# Side-chain substitutions in a nanobody against a Thermococcus Lrp/AsnC regulator

The target is an Lrp/AsnC family transcriptional regulator from an unclassified Thermococcus, possibly a single domain of it.

Target sequence: MVRAYALLTVDVGRIEKVLEEVKAIQGVVKADTMARSYDAIVEVEAADLEELERIIRDMRNVDGVLSVITEVVGDLEEE

Starting nanobody, numbered sequentially along the chain: QVQLVETGGGLVQAGGSLRLSCAASGNISSIFFMGWYRQAPGKQRELVAAIFLSGTIDYADSVQGRFTISRDNAKNAVYLQMNSLTPEDTAVYFCNAGVMYRGRTLIIYDYWGQGTQVTVSS

This is the structural model for those sequences.
């Protein structure tokens, strides 16, 4: 099980729609706005790196998502 | 620090072809994805194509069947073959990469090139 946080930048005026669409992605646990350098933070759970890749790809494909930076919490077991 | 350098942009007549290249240099650990975005004047930056570590490829609907993305892992490079170009393809094309670093945690950082102009005349 891989846990990660993704930091998103979002096009102007798209944040609410982006959050709705991102929350619908399988493996996204939580998504909230941020007021700092990024527009949203997304909590992700994935079974392995392949599923994490899918979740990142799905987030990047949401209209209005401009960039995604992902930090995995702890080490990956299947390394 | 990673630098992405795009080449291959220019002016082409409608129906023509161009090939874009992007090479990553600097502190490269491993590439999680590489790809291309574009931005036309007055429009939002949009995905054109991306290739991921697994080999999975995404294309925007508007370029499916006309554009082909490929990579050279030995060179940390990605290429975009653009065929059957139309004026609607006119934009600045940006190379984009996710680079994975392993330290106390695993982080995938997002990097962008400066862009290359593609202009398709009718």
């Amino acid at each position: 099980m891989v846990r990660a946080y993704a930091l998103l930048t979002v096009d102007v005026g798209r944040i609410e729609k982006v959050l709705e669409e991102v929350k619908a992605i399988q493996g996204v646990v939580k998504a909230d706005t941020m007021a700092r350098s990024y527009d949203a933070i997304v909590e992700v759970e994935a079974a392995d790196l392949e599923e994490l890749e899918r979740i990142i790809r799905d987030m990047r494909n949401v209209d209005g998502v401009l960039s995604v930076i992902t930090e995995v919490v702890g080490d990956l077991e299947e390394e | 620090q990673v630098q992405l350098v795009e080449t291959g942009g220019g002016l082409v007549q409608a129906g023509g072809s161009l090939r874009l290249s992007c090479a990553a240099s600097g502190n490269i650990s491993s590439i999680f994805f590489m790809g291309w975005y574009r931005q036309a004047p007055g429009k939002q930056r949009e995905l054109v194509a991306a290739i991921f570590l697994s080999g999975t490829i995404d294309y925007a609907d508007s370029v499916q069947g006309r554009f082909t993305i490929s990579r050279d892992n030995a060179k940390n490079a990605v290429y975009l073959q653009m065929n059957s170009l139309t004026p609607e393809d006119t934009a600045v094309y940006f190379c984009n990469a996710g680079v994975m670093y392993r330290g106390r945690t695993l982080i995938i950082y997002d990097y962008w090139g400066q862009g290359t102009q593609v202009t398709v005349s009718s």

All structures and binding outcomes here are computed predictions, not experimental measurements.

## D58Y

In the nanobody's CDR2, D58 forms a salt bridge with the target's R57 and a hydrogen bond with its N61. With tyrosine there, predicted affinity decreases, and the model cannot place the nanobody reliably. Losing the negative charge beside the arginine is a likely cause.

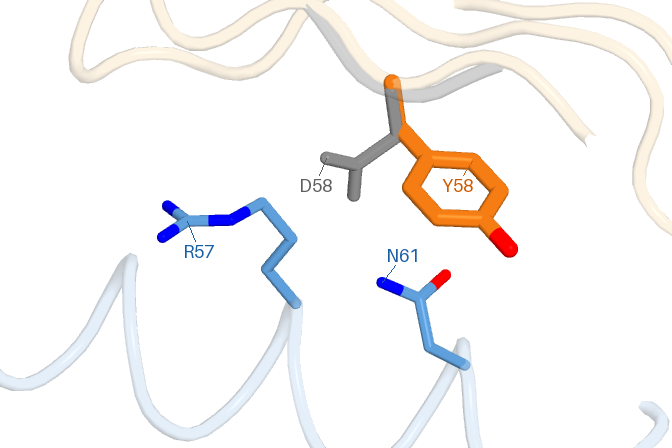
D58Y overlaid on the earlier pose, with the old side chain in gray, the new one in orange and target residues R57 and N61 in blue. The close-ups each come from a single predicted structure, whose polar contacts are dashed; the description keeps to bonds found in a majority of the models.

## T105H

T105, in CDR3, hydrogen-bonds to the target's E71. Histidine leaves the modelled interface about as good as before. It rests against E71 and bonds to the target's V72 backbone, apparently an even trade, so threonine stays.

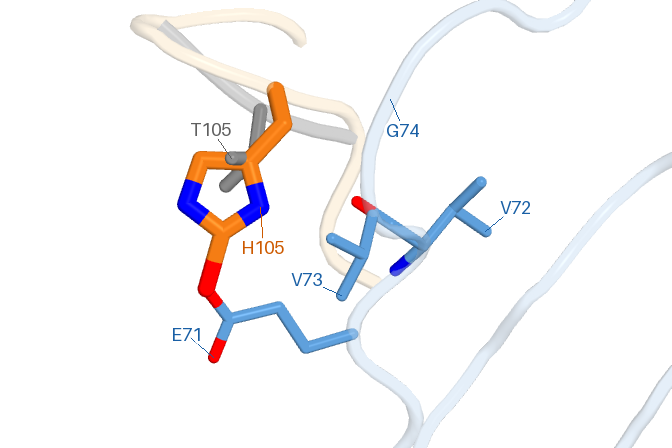
T105H beside target residues E71, V72, V73 and G74.

## F52L+R102H+I107V

F52 in CDR2 lies against the target's E53 and R57. In CDR3, R102 grazes the target's L76 and E79, while I107 contacts its E71. The modelled interface deteriorates with this trio, and the pose becomes uncertain. Smaller side chains at 52 and 107 may cover less surface, but the effects cannot be separated.

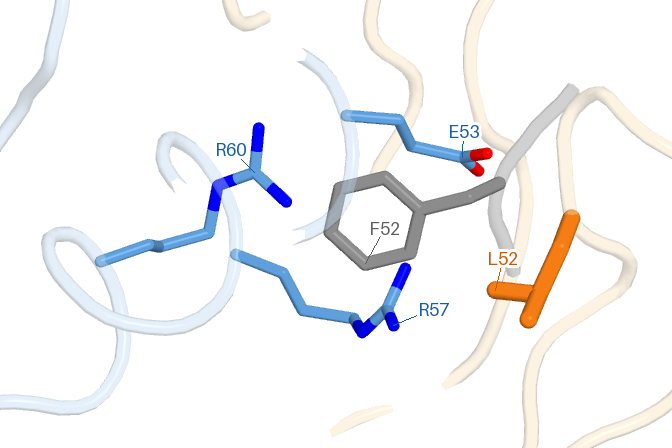
F52L with target residues E53, R57 and R60.

## N96Y+I107L+D110S

Within CDR3, N96 hydrogen-bonds to the target's R60 and I107 touches its E71. D110 forms a salt bridge with R60, contacts the target's S67 and bonds to its V68 backbone. Predicted affinity decreases sharply, with no dependable pose. Replacing R60's polar partners is a plausible reason, though I107L may contribute.

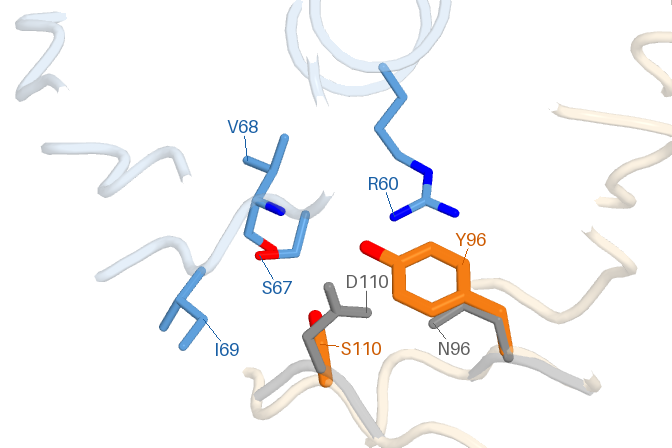
D110S and N96Y overlaid on the earlier pose, near target residues R60, S67, V68 and I69.

## F33L

The ring of F33, in CDR1, rests against the target's R60. Leucine alone makes the modelled interface deteriorate severely, leaving the docking unresolved. A flat aromatic face suits arginine's planar, charged end, and a branched aliphatic group is probably a poor replacement.

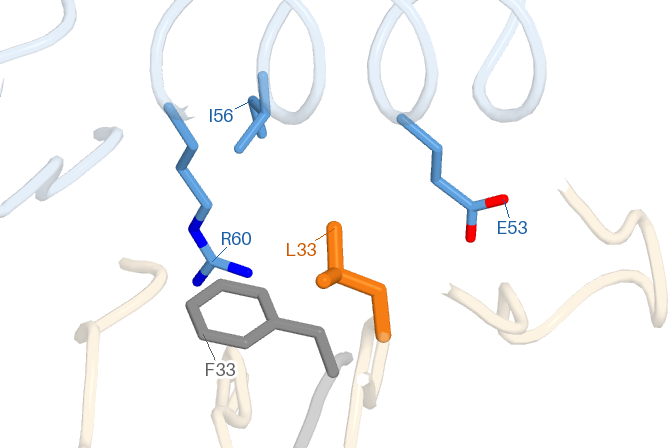
F33L among target residues E53, I56 and R60.

## L106F

L106 in CDR3 makes a backbone-to-backbone hydrogen bond with the target's V72, and its side chain touches V72 and L76. Phenylalanine brings a large decrease in predicted affinity, and no trustworthy pose emerges. The rigid ring may not fit while the backbones stay paired.

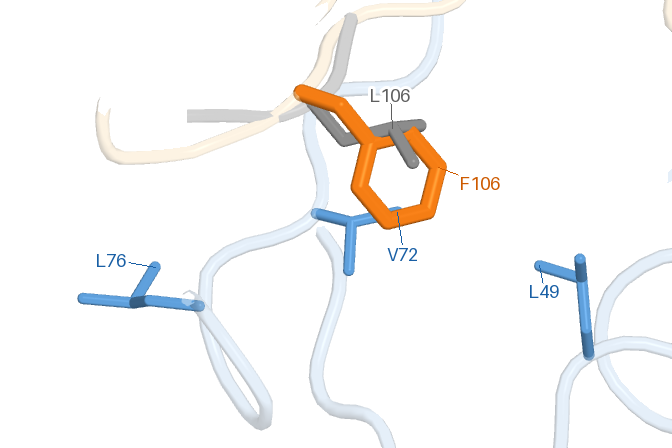
L106F near target residues L49, V72 and L76.

## F52W

This variant enlarges the CDR2 ring that lies against the target's E53 and R57. The modelled interface improves greatly, making this the best design so far.

W52 keeps those contacts and also reaches the target's I56 and R60. The broad indole probably covers more of this helix, including the hydrocarbon stems of its charged residues. The nanobody's D58 loses its hydrogen bond to the target's N61, so that bond seems dispensable.

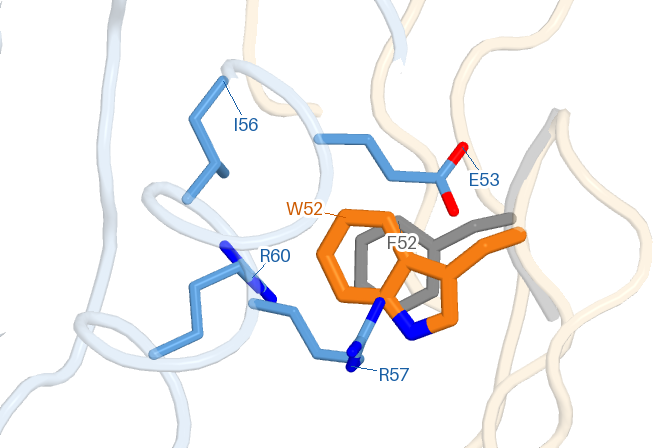
F52W against target residues E53, I56, R57 and R60.

## F32Y

On the design carrying W52, F32 in CDR1 contacts the target's L49, E53 and I56. Adding a hydroxyl leaves predicted affinity essentially unchanged, and phenylalanine stays.

Y32 gains a hydrogen bond to the E53 backbone but no longer touches L49. The nanobody's L53 also loses its backbone bond to E53, and its L106 loses contact with the target's L76. The gains and losses appear to cancel.

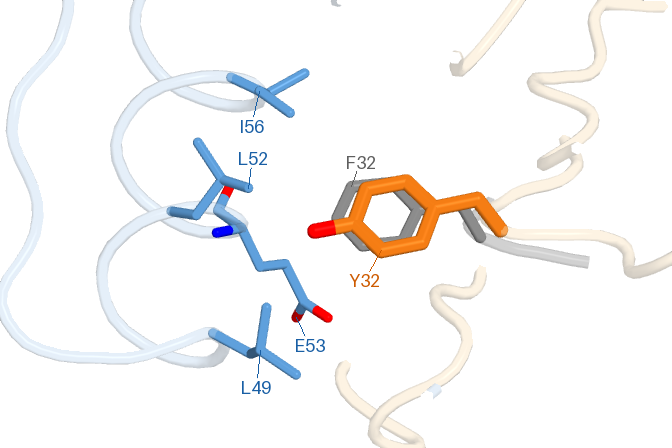
F32Y with target residues L49, L52, E53 and I56.

## L53I+N96D+I108Y

The nanobody's L53, in CDR2, touches the target's L49 and bonds through its backbone to E53. In CDR3, N96 bonds to the target's R60, while I108 lies against its T70, with their backbones hydrogen-bonded.

Together these substitutions make the modelled interface deteriorate badly, and the model settles on no convincing arrangement. Tyrosine could crowd the paired backbones, and aspartate could repel the nanobody's own D110, but neither is tested alone.

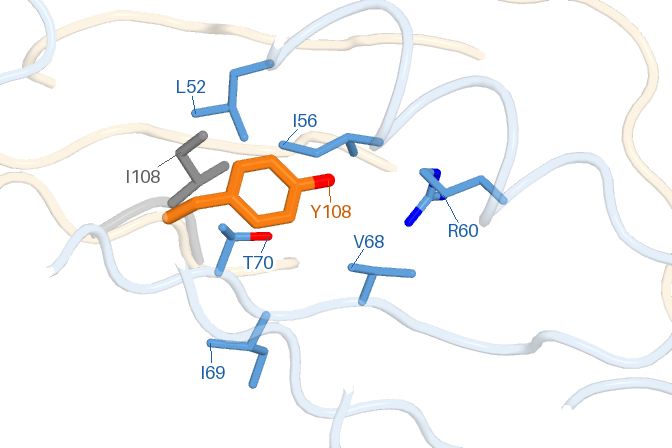
I108Y overlaid on the earlier pose, among target residues L52, I56, R60, V68, I69 and T70.

## L106T+I108R+D110S

These CDR3 positions run along a target strand: L106 pairs with V72, I108 pairs with T70, and D110 meets S67 and V68 while bridging to R60. Predicted affinity decreases steeply, and the pose is unreliable. The variant trades hydrophobic side chains for polar ones and removes a salt bridge, any of which could be costly.

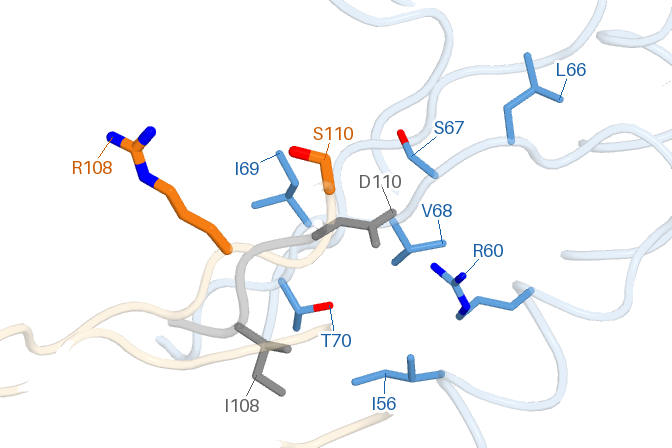
D110S and I108R overlaid on the earlier pose, near target residues I56, R60 and L66 through T70.

## F33Y

Here a hydroxyl is added to the CDR1 ring that rests on the target's R60. The modelled interface holds roughly steady, so the variant is not adopted. Y33 keeps the contact and adds a hydrogen bond to R60. Given the leucine result, the ring seems to matter more than the extra bond.

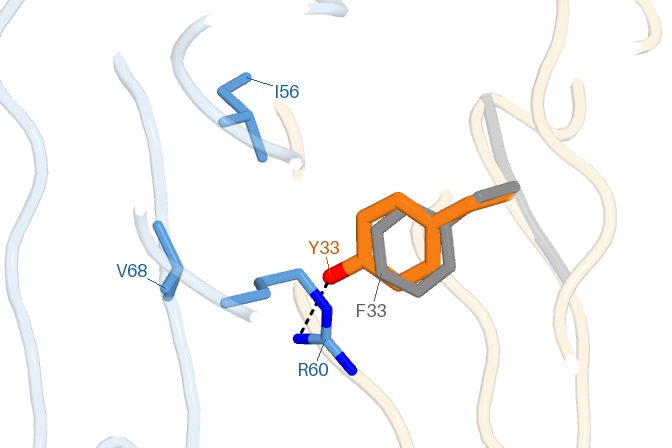
F33Y beside target residues I56, R60 and V68.

## F32L+F33Y+T105S

In CDR1, F32 touches the target's L49, E53 and I56, and F33 meets its R60. In CDR3, T105 bonds to the target's E71. Predicted affinity increases, and all three substitutions join W52 in the best design so far.

L32 touches only E53, Y33 both contacts and hydrogen-bonds to R60, and S105 keeps the E71 bond while also nestling against that residue. The nanobody's L53 loses its backbone bond to E53. Since F33Y alone was neutral, the gain presumably needs one or both of the others, but the contacts do not clearly explain it.

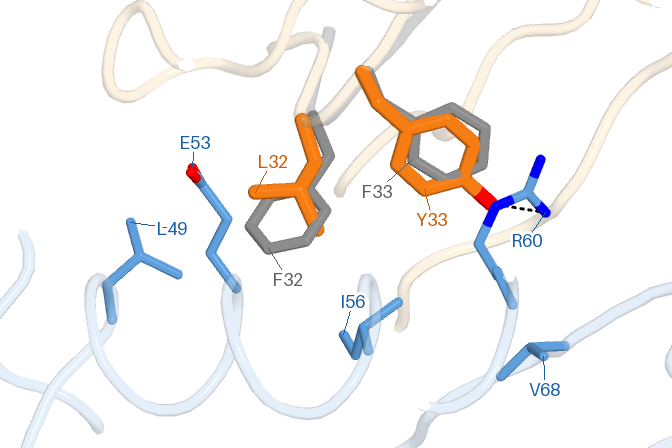
F32L and F33Y with target residues L49, E53, I56, R60 and V68.

## Y109I

Y109 in CDR3 leans on the target's I69. With isoleucine, the modelled interface deteriorates. I109 makes no lasting contact with the target, and the nanobody's S105 no longer nestles against the target's E71. The shorter side chain probably cannot reach the surface that tyrosine covers.

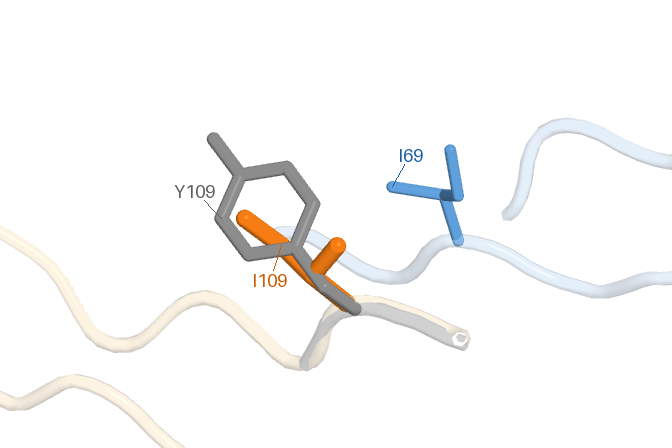
Y109I next to target residue I69.

## L32F+Y33I+I107R

In CDR1, L32 touches the target's E53 and Y33 engages its R60, while I107 in CDR3 contacts its E71. This combination produces a large decrease in predicted affinity and no credible pose. Losing the ring at 33 is a reasonable suspect, as it echoes F33L, although the other substitutions may share the blame.

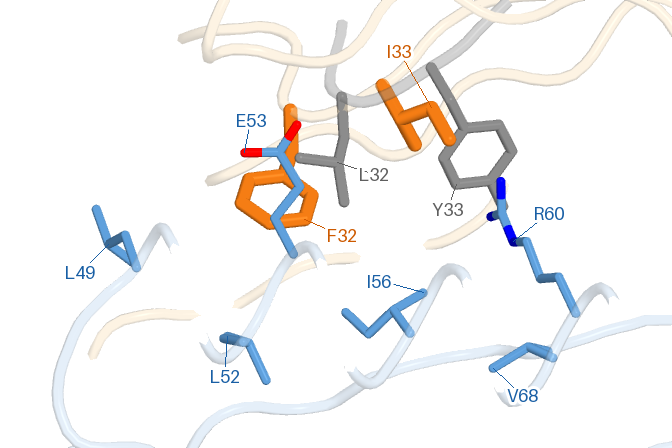
L32F and Y33I among target residues L49, L52, E53, I56, R60 and V68.

## V99I

V99 in CDR3 has no persistent contact with the target. Predicted affinity is about the same with isoleucine, and valine stays. I99 makes no lasting contact either, so the extra carbon seems to have nothing to engage.

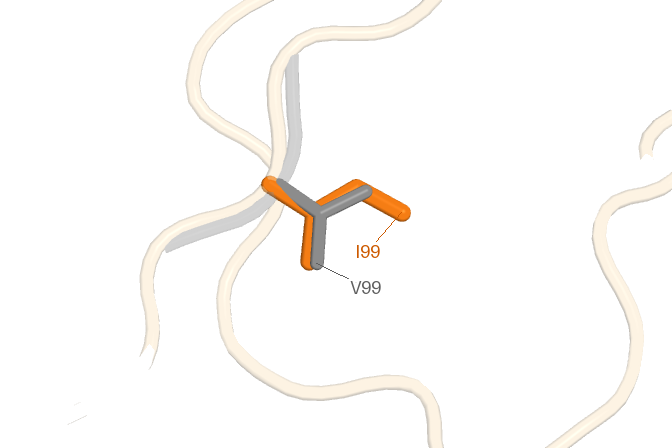
V99I, with no target residue close enough to draw.

## I108L

I108 in CDR3 meets the target's T70 through both side chain and backbone. Swapping it for its isomer leucine makes the modelled interface deteriorate markedly, and the nanobody's placement becomes doubtful. Hydrophobicity alone appears insufficient. Isoleucine branches at its beta carbon, which favors an extended backbone and may help this segment pair with the target strand.

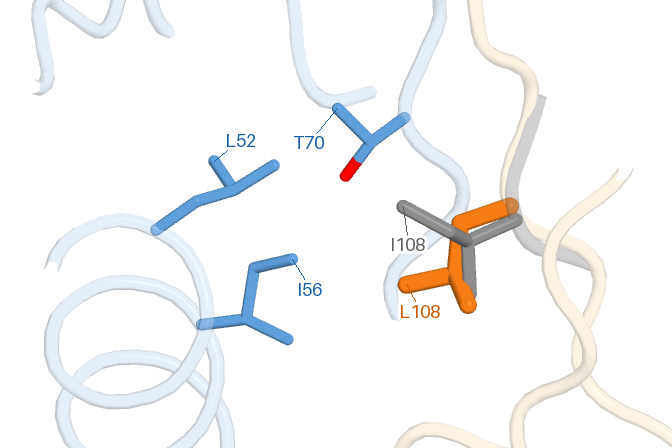
I108L near target residues L52, I56 and T70.

## S30P+T56E+R102N

S30 in CDR1 makes no regular target contact, T56 in CDR2 touches the target's R57, and R102 in CDR3 only brushes its D75 and L76. The variant's predicted affinity decreases.

E56 keeps the R57 contact and adds a salt bridge, while P30 and N102 have no stable target partners. These contacts do not explain the loss. Proline might strain CDR1, or losing R102's charge near an acidic stretch of the target might matter.

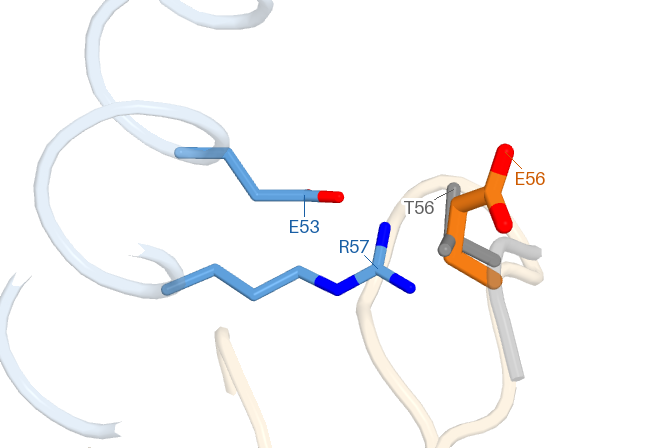
T56E with target residues E53 and R57.

## L32F+L106Q+I108L

L32 in CDR1 touches the target's E53, while L106 and I108 in CDR3 contact and pair with its V72 and T70, respectively. The modelled interface deteriorates substantially.

F32 touches the target's L49 and E53, and L108 touches its I56 and T70. Both CDR3 backbone bonds survive, but Q106 loses the side-chain contact with V72, and the nanobody's T56 leaves the target's R57. I108L was very damaging alone and could account for much of this. Backbone pairing does not seem to be enough.

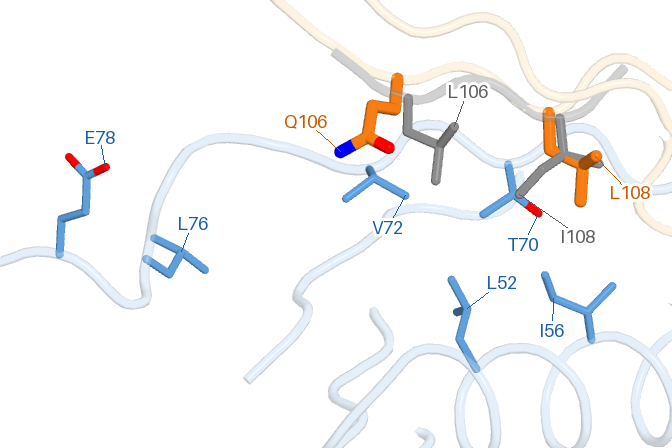
L106Q and I108L among target residues L52, I56, T70, V72, L76 and E78.

## N96D+Y109N+D110Y

In CDR3, N96 bonds to the target's R60, Y109 covers its I69, and D110 bridges to R60 while touching S67. Predicted affinity decreases heavily, and the model finds no reliable docking. An aspartate at 96 apparently cannot make up for losing both the acid at 110 and the ring at 109, though their separate shares are unknown.

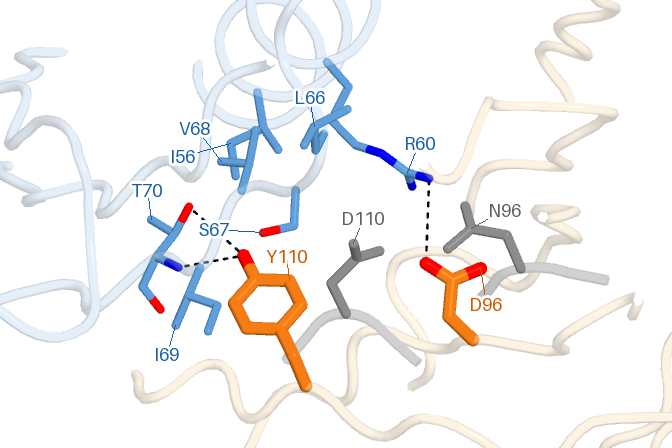
D110Y and N96D near target residues I56, R60 and L66 through T70.

## The best design and what the predictions favor

The best design overall is F32L+F33Y+F52W+T105S. Its predicted affinity is much higher than that of the starting nanobody, and the model has moderate confidence in its interface.

Final sequence: QVQLVETGGGLVQAGGSLRLSCAASGNISSILYMGWYRQAPGKQRELVAAIWLSGTIDYADSVQGRFTISRDNAKNAVYLQMNSLTPEDTAVYFCNAGVMYRGRSLIIYDYWGQGTQVTVSS

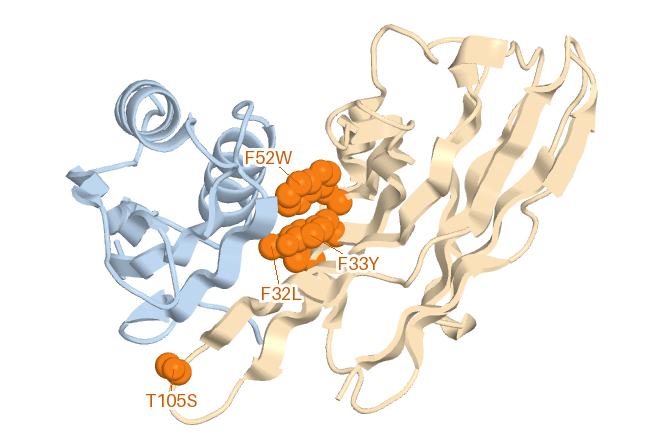
The final complex, with the target in pale blue, the nanobody in pale orange and the substituted side chains as orange spheres.

On the target helix bearing E53, I56, R57 and R60, the predictions favor aromatic coverage backed by polar partners. Tryptophan at nanobody position 52 gives the clearest single gain. Position 33 wants phenylalanine or tyrosine against R60, and position 58 prefers aspartate to tyrosine beside R57. The nanobody's Y37, N96 and D110 also bond to R60. N96 and D110 look worth keeping, although they were changed only in combinations, and Y37 was never varied.

Along the target strand from S67 to V72, the predictions favor CDR3 backbone pairing with closely fitting side chains: leucine at 106, isoleucine at 108 and tyrosine at 109. Nanobody positions 32 and 105 are more forgiving, with leucine and serine in the best design.

The changes to avoid, by these predictions, are losing the ring at 33 or 109, putting phenylalanine at 106, making even a conservative swap at 108, and removing the acids that face the target's arginines. An added hydrogen bond or salt bridge is not by itself a sign of better predicted binding.